An arginine on a loop of 2-phospho-L-lactate guanylyltransferase marks one end of the site considered here, offering a charged tip for salt bridges and a long stem for nonpolar contact. Beside it lie a helix, a short strand and a proline-rich stretch, all spanned by a two-helix minibinder. Every structure and every change in binding described here comes from a computer prediction, not a measurement.

Target sequence: MRRYAIAVMARAPEPGRVKTRLVPPLSCECAANLYRCLLLDKLLQVAGLTDIDPYLAYTPLEARPSMLALLPDGFTLIPQAGSTLGDRLHRLSAILLERGHQAVILIDSDSPTLPTPYLLDAVKQLQGGTTDLVLGPTDDGGYYLIGLKRPCRALFDDIPWSSQTVLNETLHRATAQRLQVAVLPPWFDVDTPDDLTRLQRDLATAGAAIAPHTRRFLFG

Starting binder: MIKKLPKKFLKLVKEYLRLMRKAHKNGNSELMEKIQEKFRKLQDKFNKEFDKLDKLEKKRKKR

This is the structural model for those sequences.
Amino acid sequence: MRRYAIAVMARAPEPGRVKTRLVPPLSCECAANLYRCLLLDKLLQVAGLTDIDPYLAYTPLEARPSMLALLPDGFTLIPQAGSTLGDRLHRLSAILLERGHQAVILIDSDSPTLPTPYLLDAVKQLQGGTTDLVLGPTDDGGYYLIGLKRPCRALFDDIPWSSQTVLNETLHRATAQRLQVAVLPPWFDVDTPDDLTRLQRDLATAGAAIAPHTRRFLFG
Amino acid sequence: MIKKLPKKFLKLVKEYLRLMRKAHKNGNSELMEKIQEKFRKLQDKFNKEFDKLDKLEKKRKKR
Repeated sequence: MRRYAIAVMARAPEPGRVKTRLVPPLSCECAANLYRCLLLDKLLQVAGLTDIDPYLAYTPLEARPSMLALLPDGFTLIPQAGSTLGDRLHRLSAILLERGHQAVILIDSDSPTLPTPYLLDAVKQLQGGTTDLVLGPTDDGGYYLIGLKRPCRALFDDIPWSSQTVLNETLHRATAQRLQVAVLPPWFDVDTPDDLTRLQRDLATAGAAIAPHTRRFLFG
Repeated sequence: MIKKLPKKFLKLVKEYLRLMRKAHKNGNSELMEKIQEKFRKLQDKFNKEFDKLDKLEKKRKKR
């Protein structure tokens, strides 16, 4: 059996295509540069983990050369496929499980201060034998992390991805599918100006090693 | 009986998230750890109950 896979879900950090809810007050270029820092810090966090196989799962397909330039040593680059976020999450999880990984964790690239112990707990929960699904909730009603041992399309089909109900709908479907679920502590994604203010406050009191690219961008 | 388990679990998670978000907002990491430990025990109890009911339901359907 192959080790556990962790795939960082990312969009190419292009102006006008990422973090558009931060424009205003940021320029499109500044918002894209901020997102690039968030992504690099997530990649750094995952790169520091042992006994996992790390992936960078990118979109759009034509961004492969620029995403290769960001790829840390030891990571595998893989494109996201599908028209909806649900399609992309399902197909990616299914592909990685079919490669023989014992479980797959899909994690967003928008939570640069996520405590590393939460990510380690996700791996531990999936190793434990009774947990079928791990979810890391965001404060806005979604999740920053989903971990699976087997493909389960029902978790992803027809989810209202822009809504505050995503986590609750996913949990409801998981228990209807008779999956045993572990829920991690909640955290926040950086998406709106209020989130950016919260991020700056958290980094002002956090250790200097936390989110170093984002810290340099915001304070440097 | 098993049909009601999703709603029961959602209530448990909703309360957990409410407590954790409040503790996080207040910067109380020790309280967050205590809340997480308590929730883990409740999750384990729920999962055991769920597994028992699921096995009974599968036996009933086989007949």

The binder has 63 residues, so any residue numbered above 100, such as that arginine, Arg178, belongs to the target. Each design is built on the baseline, the best binder so far, and compared with it.

## Design 1

The pair p.Arg21Lys + p.His24Trp, in the first helix, is expected to reduce affinity sharply. In the starting binder, Arg21 forms a salt bridge with Asp139 and a hydrogen bond to the Thr138 backbone, while His24 lies against Trp187 and hydrogen-bonds to Arg198. Lysine has fewer hydrogen-bond donors and tryptophan needs more room, but the variant cannot be placed reliably, so neither explanation can be checked.

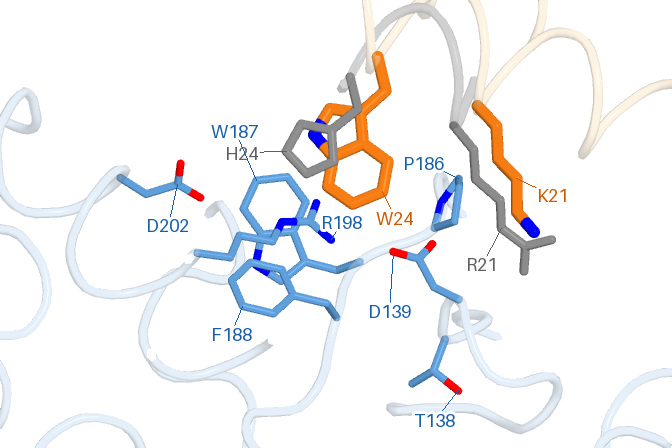
Replacements p.Arg21Lys + p.His24Trp near target Thr138, Asp139, Trp187 and Arg198, with old side chains gray, new ones orange and target residues blue. In every panel, a dashed line is a polar contact in that particular model; some don't hold up in repeat predictions, and the text doesn't count them.

## Design 2

With p.Leu17Ala + p.Asn47Tyr + p.Asp54Glu, the predicted gain is large. In the second helix, Asn47 touches Gln180, whereas Tyr47 lies against Thr175, Arg178 and Leu179 and hydrogen-bonds to the Leu179 backbone. A ring with a polar tip plausibly suits this partly polar surface. Glu54 preserves the salt bridge to Arg178. In the first helix, Ala17 only grazes Pro137 and Pro186, which leucine rests on.

The binder also shifts, bringing His24 to Pro117 and breaking the bond from Arg21 to Thr138. No single replacement can take the credit, and all three enter the baseline.

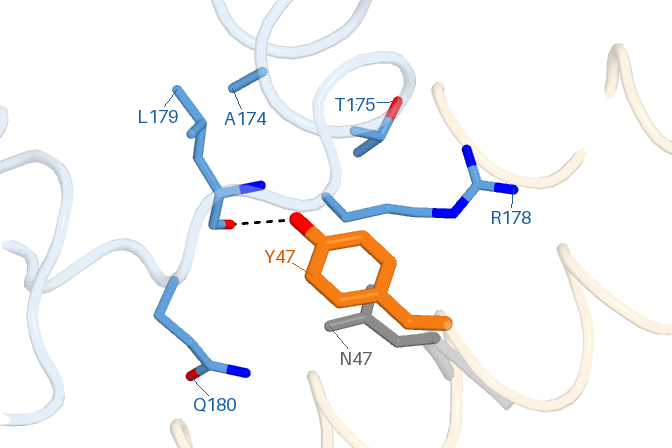
Replacement p.Asn47Tyr beside target Thr175, Arg178, Leu179 and Gln180.

## Design 3

Combining p.Leu10Ala + p.Gln43Arg + p.Asp51Leu brings a large predicted loss. Leu10, in the first helix, covers Leu167, Asn168 and Leu171. In the second, Gln43 hydrogen-bonds to the Val181 backbone and Asp51 pairs with Arg178. The new binding mode is uncertain, but alanine offers less nonpolar surface, arginine changes the hydrogen-bond geometry and leucine cannot form a salt bridge.

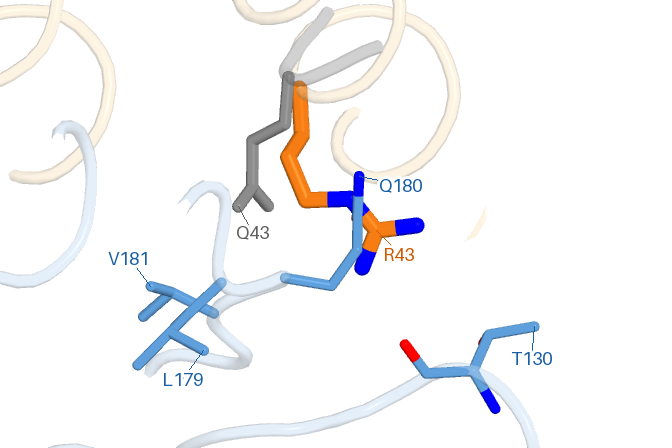
Replacement p.Gln43Arg near target Gln180 and Val181.

## Design 4

Affinity is expected to fall steeply with p.Gln36Val + p.Phe50Tyr + p.Glu54Ala, all in the second helix. In the baseline, Gln36 hydrogen-bonds to the Val183 backbone, Phe50 leans on Arg178 and Glu54 meets that arginine's charge. No dependable complex emerges. Valine and alanine cannot make those polar links, which may matter more than the hydroxyl added at position 50.

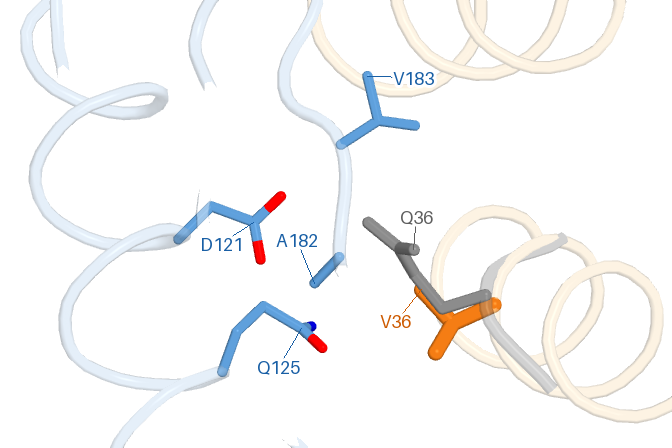
Replacement p.Gln36Val near target Asp121, Gln125, Ala182 and Val183.

## Design 5

The first-helix replacements p.Tyr16Leu + p.Met20Phe also give a large predicted loss. Tyr16 only brushes Val183, while Met20 rests on Pro185. A rigid ring may fit there less readily than flexible methionine, although the model leaves the variant's position unresolved.

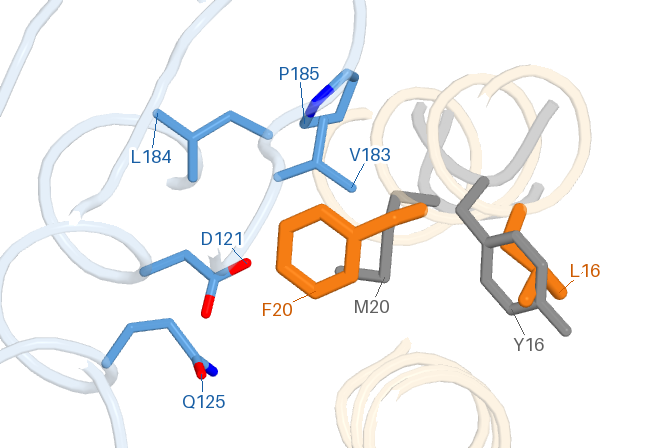
Replacements p.Tyr16Leu + p.Met20Phe near target Val183, Leu184 and Pro185.

## Design 6

For p.Tyr16His + p.Gln36Glu, the prediction is a plain loss of affinity. His16 makes closer contact with Val183 than tyrosine does. Glu36, however, gives up the hydrogen bond to the Val183 backbone and puts a negative charge near Asp121. Glutamate has glutamine's shape without its hydrogen-bond donor, making it the likelier cause.

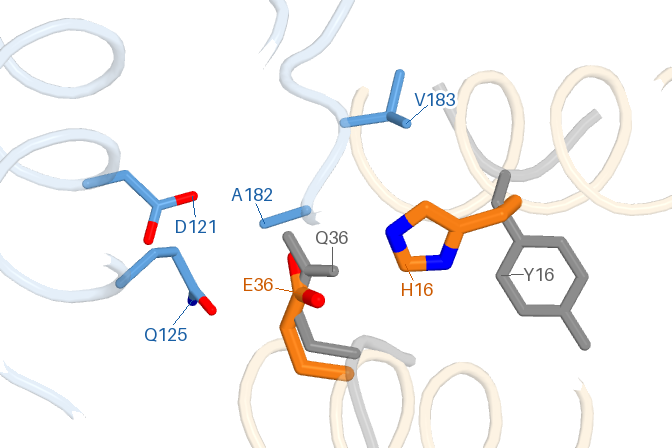
Replacements p.Tyr16His + p.Gln36Glu near target Asp121, Gln125 and Val183.

## Design 7

Together, p.Arg40Asn + p.Tyr47His in the second helix are expected to reduce affinity. Arg40 lies against Thr130, which the shorter asparagine hardly reaches. His47 keeps the hydrogen bond to the Leu179 backbone, but its smaller ring trades close contact with Leu179 for Gln180. Elsewhere, binder Leu5 gains contact with Leu171 and Thr175 as Phe9 loses it. Preserving that hydrogen bond is apparently not enough.

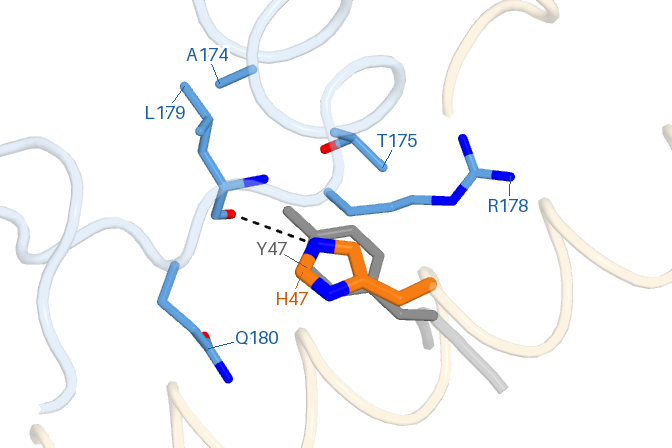
Replacement p.Tyr47His beside target Thr175, Arg178, Leu179 and Gln180.

## Design 8

From p.Tyr16Trp + p.Asp51Ala comes a steep predicted loss. Tryptophan adds bulk to the first helix where tyrosine scarcely meets Val183, and alanine removes a second-helix salt bridge to Arg178. Without a trustworthy complex, the effects cannot be separated, though design 3 also loses this acid and fares similarly.

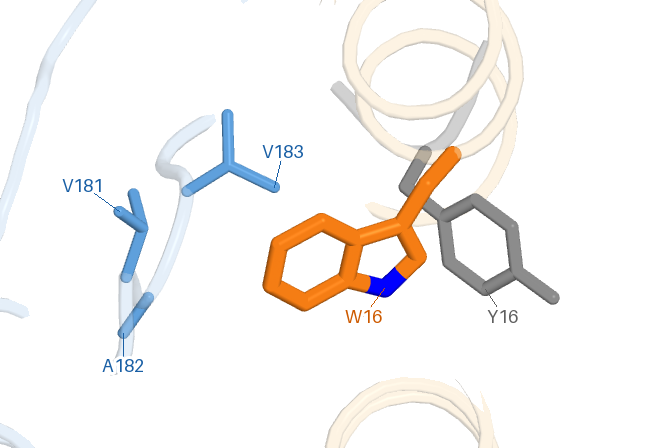
Replacement p.Tyr16Trp near target Val181, Ala182 and Val183.

## Design 9

Introducing p.Met20Asn + p.Gln36Met is expected to reduce affinity greatly. Asn20 exchanges methionine's contact with Pro185 for a hydrogen bond to Tyr118. Met36 touches Tyr118, Asp121 and Pro185 but cannot make glutamine's bond to the Val183 backbone. The binder shifts, separating its Phe9 from Thr175 and its Val13 from Leu171. The new contacts seem a poor trade for the old.

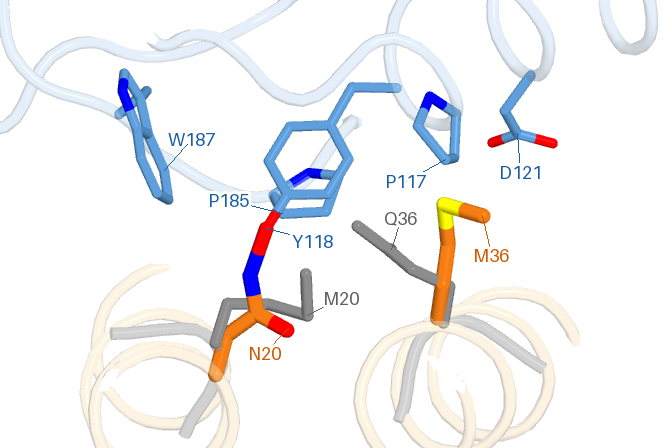
Replacements p.Met20Asn + p.Gln36Met near target Tyr118, Asp121 and Pro185.

## Design 10

The combination p.Met20Ile + p.Phe39Val yields a large predicted loss. Met20 meets Pro185 from the first helix, and Phe39 covers Val181 and Val183 from the second. Both new residues remain nonpolar, but they are shorter and branch near the backbone, which helices tend to disfavor. This is only an inference, since the variant's placement is unreliable.

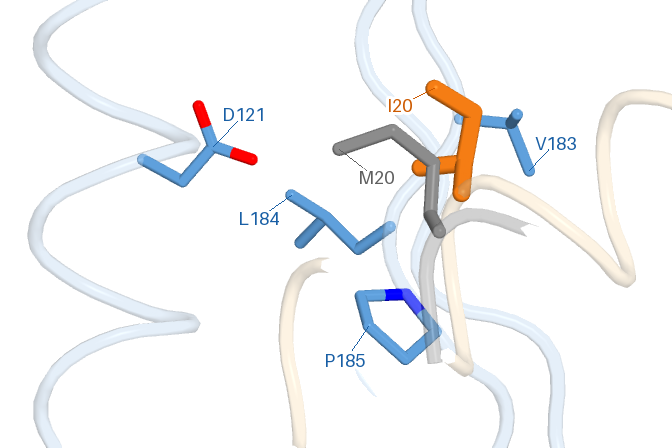
Replacement p.Met20Ile near target Val183, Leu184 and Pro185.

## Design 11

The first-helix pair p.Arg21Leu + p.His24Phe is expected to enhance affinity. Since the shift in design 2, Arg21 sits on Pro185 and Pro186, close to the like charge of Arg198. Leucine keeps both proline contacts without that repulsion. Phe24 gives up histidine's hydrogen bond to Asp121 and lies against Pro115, Pro117 and Tyr118, a natural setting for an aromatic ring.

Binder Gln36 now hydrogen-bonds to Asp121, and Lys14 to Asn168. Both replacements join the baseline, their separate contributions unknown.

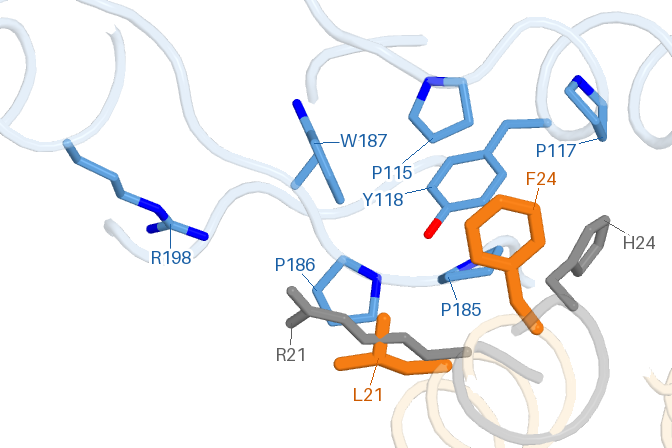
Replacements p.Arg21Leu + p.His24Phe near target Pro115, Pro117, Tyr118, Pro185, Pro186 and Arg198.

## Design 12

Changing to p.Phe9Ile + p.Phe24Leu + p.Phe50Val causes a large predicted loss. The baseline's rings are spread along the interface: Phe9 on Leu171, Thr175 and Val181, Phe24 on the patch around Pro117, and Phe50 on Thr175 and Arg178. Smaller aliphatic side chains probably cover these surfaces less well, but no reliable structure shows which matters most.

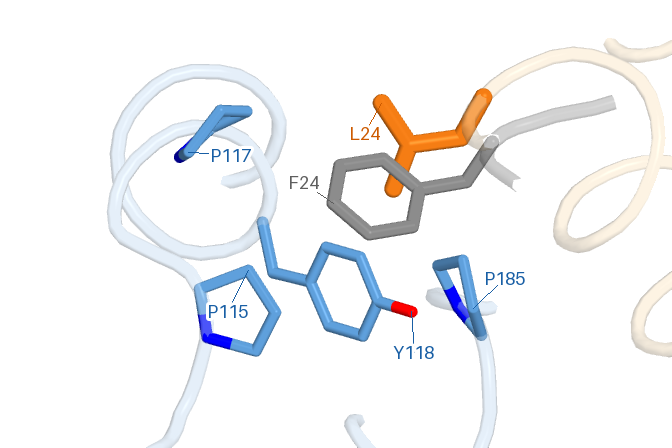
Replacement p.Phe24Leu near target Pro115, Pro117 and Tyr118.

## Design 13

With p.Arg40Lys + p.Gln43Glu in the second helix, expected affinity drops sharply. Arg40 touches Thr130, and Gln43 hydrogen-bonds to the Val181 backbone. Lysine retains the positive charge, whereas glutamate cannot donate a hydrogen bond as glutamine does. That suggests a cause, though the variant's contacts are too uncertain to confirm it.

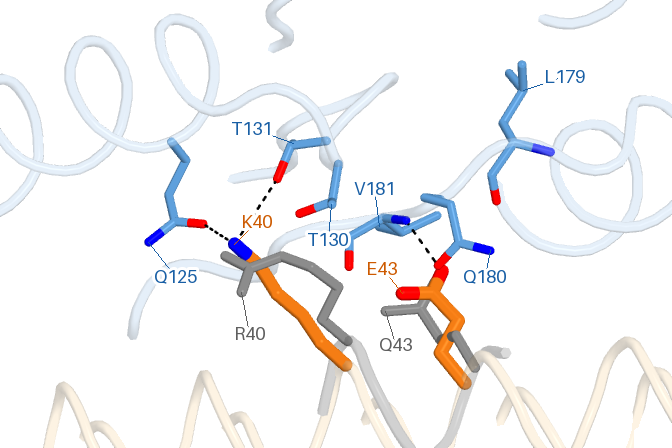
Replacements p.Arg40Lys + p.Gln43Glu near target Thr130, Gln180 and Val181.

## Design 14

The set p.Leu21Lys + p.Arg40Asn + p.Tyr47His gives a plain predicted loss. Lys21 keeps the proline contacts and reaches Trp187, but returns a positive charge to the vicinity of Arg198. As in design 7, Asn40 draws back from Thr130 and His47 retains the bond to the Leu179 backbone. That pair is already unfavorable in the earlier design, so lysine's share is unclear.

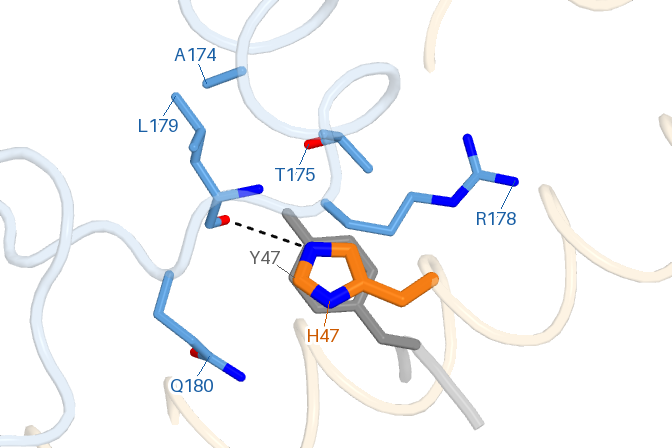
Replacement p.Tyr47His beside target Thr175, Arg178, Leu179 and Gln180.

## Design 15

Making p.Leu10Asn + p.Phe39Val + p.Tyr47Thr is expected to reduce affinity substantially. Asn10 still touches Asn168 and Leu171, and adds a hydrogen bond to the Asn168 backbone. In the second helix, Val39 hardly reaches Val183, while Thr47 loses tyrosine's bond to Leu179 and only skims Arg178. The added hydrogen bond seems unable to offset the withdrawal of two large rings.

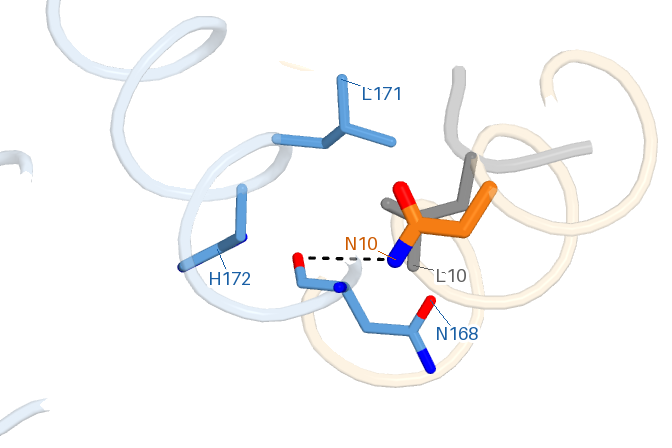
Replacement p.Leu10Asn beside target Asn168, Leu171 and His172.

## Design 16

For the second-helix pair p.Gln36Arg + p.Lys41Arg, the outcome is a predicted loss. Arg36 forms a salt bridge with Asp121, but loses the bond to the Val183 backbone and approaches positively charged Lys124. Position 41 makes no lasting target contact with either side chain, which points to position 36 without proving it responsible.

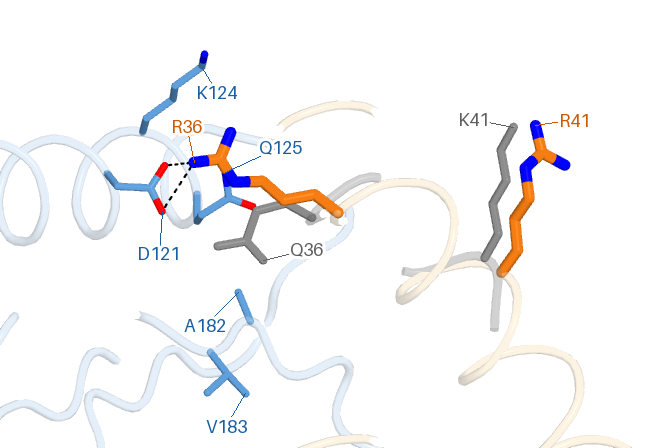
Replacements p.Gln36Arg + p.Lys41Arg, with target Asp121, Lys124, Gln125 and Val183.

## What the target asks of a binder

The best binder overall is design 11, carrying p.Leu17Ala + p.Arg21Leu + p.His24Phe + p.Asn47Tyr + p.Asp54Glu. Its interface is modelled with confidence, and its predicted gain over the start is large.

Final binder: MIKKLPKKFLKLVKEYARLMLKAFKNGNSELMEKIQEKFRKLQDKFYKEFDKLEKLEKKRKKR

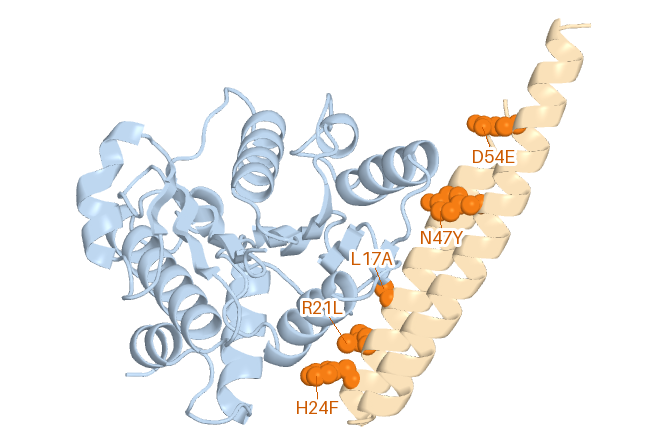
The final complex, with the target pale blue, the binder pale orange and side chains that differ from the start as orange spheres.

Because replacements come in groups, these preferences are inferred from patterns. Around Arg178, the predictions favor rings and acids together: Tyr47 and Phe50 against the arginine, with Asp51 and Glu54 meeting its charge. Along the target strand, they favor neutral amides, Gln36 and Gln43, bonded to the backbone of Val183 and Val181, with Phe39 covering Val183 and Arg40 reaching Thr130.

On the first helix, the predictions favor nonpolar side chains: Phe9, Leu10 and Val13 around Leu171, a small Ala17 by Val183, flexible Met20 and uncharged Leu21 by Pro185, and Phe24 on Pro115, Pro117 and Tyr118.

The changes to avoid, on these predictions, are shrinking the interface rings, removing the acids beside Arg178, placing like charges near Asp121, Lys124 or Arg198, and trading the glutamines' backbone hydrogen bonds for other contacts, even a salt bridge.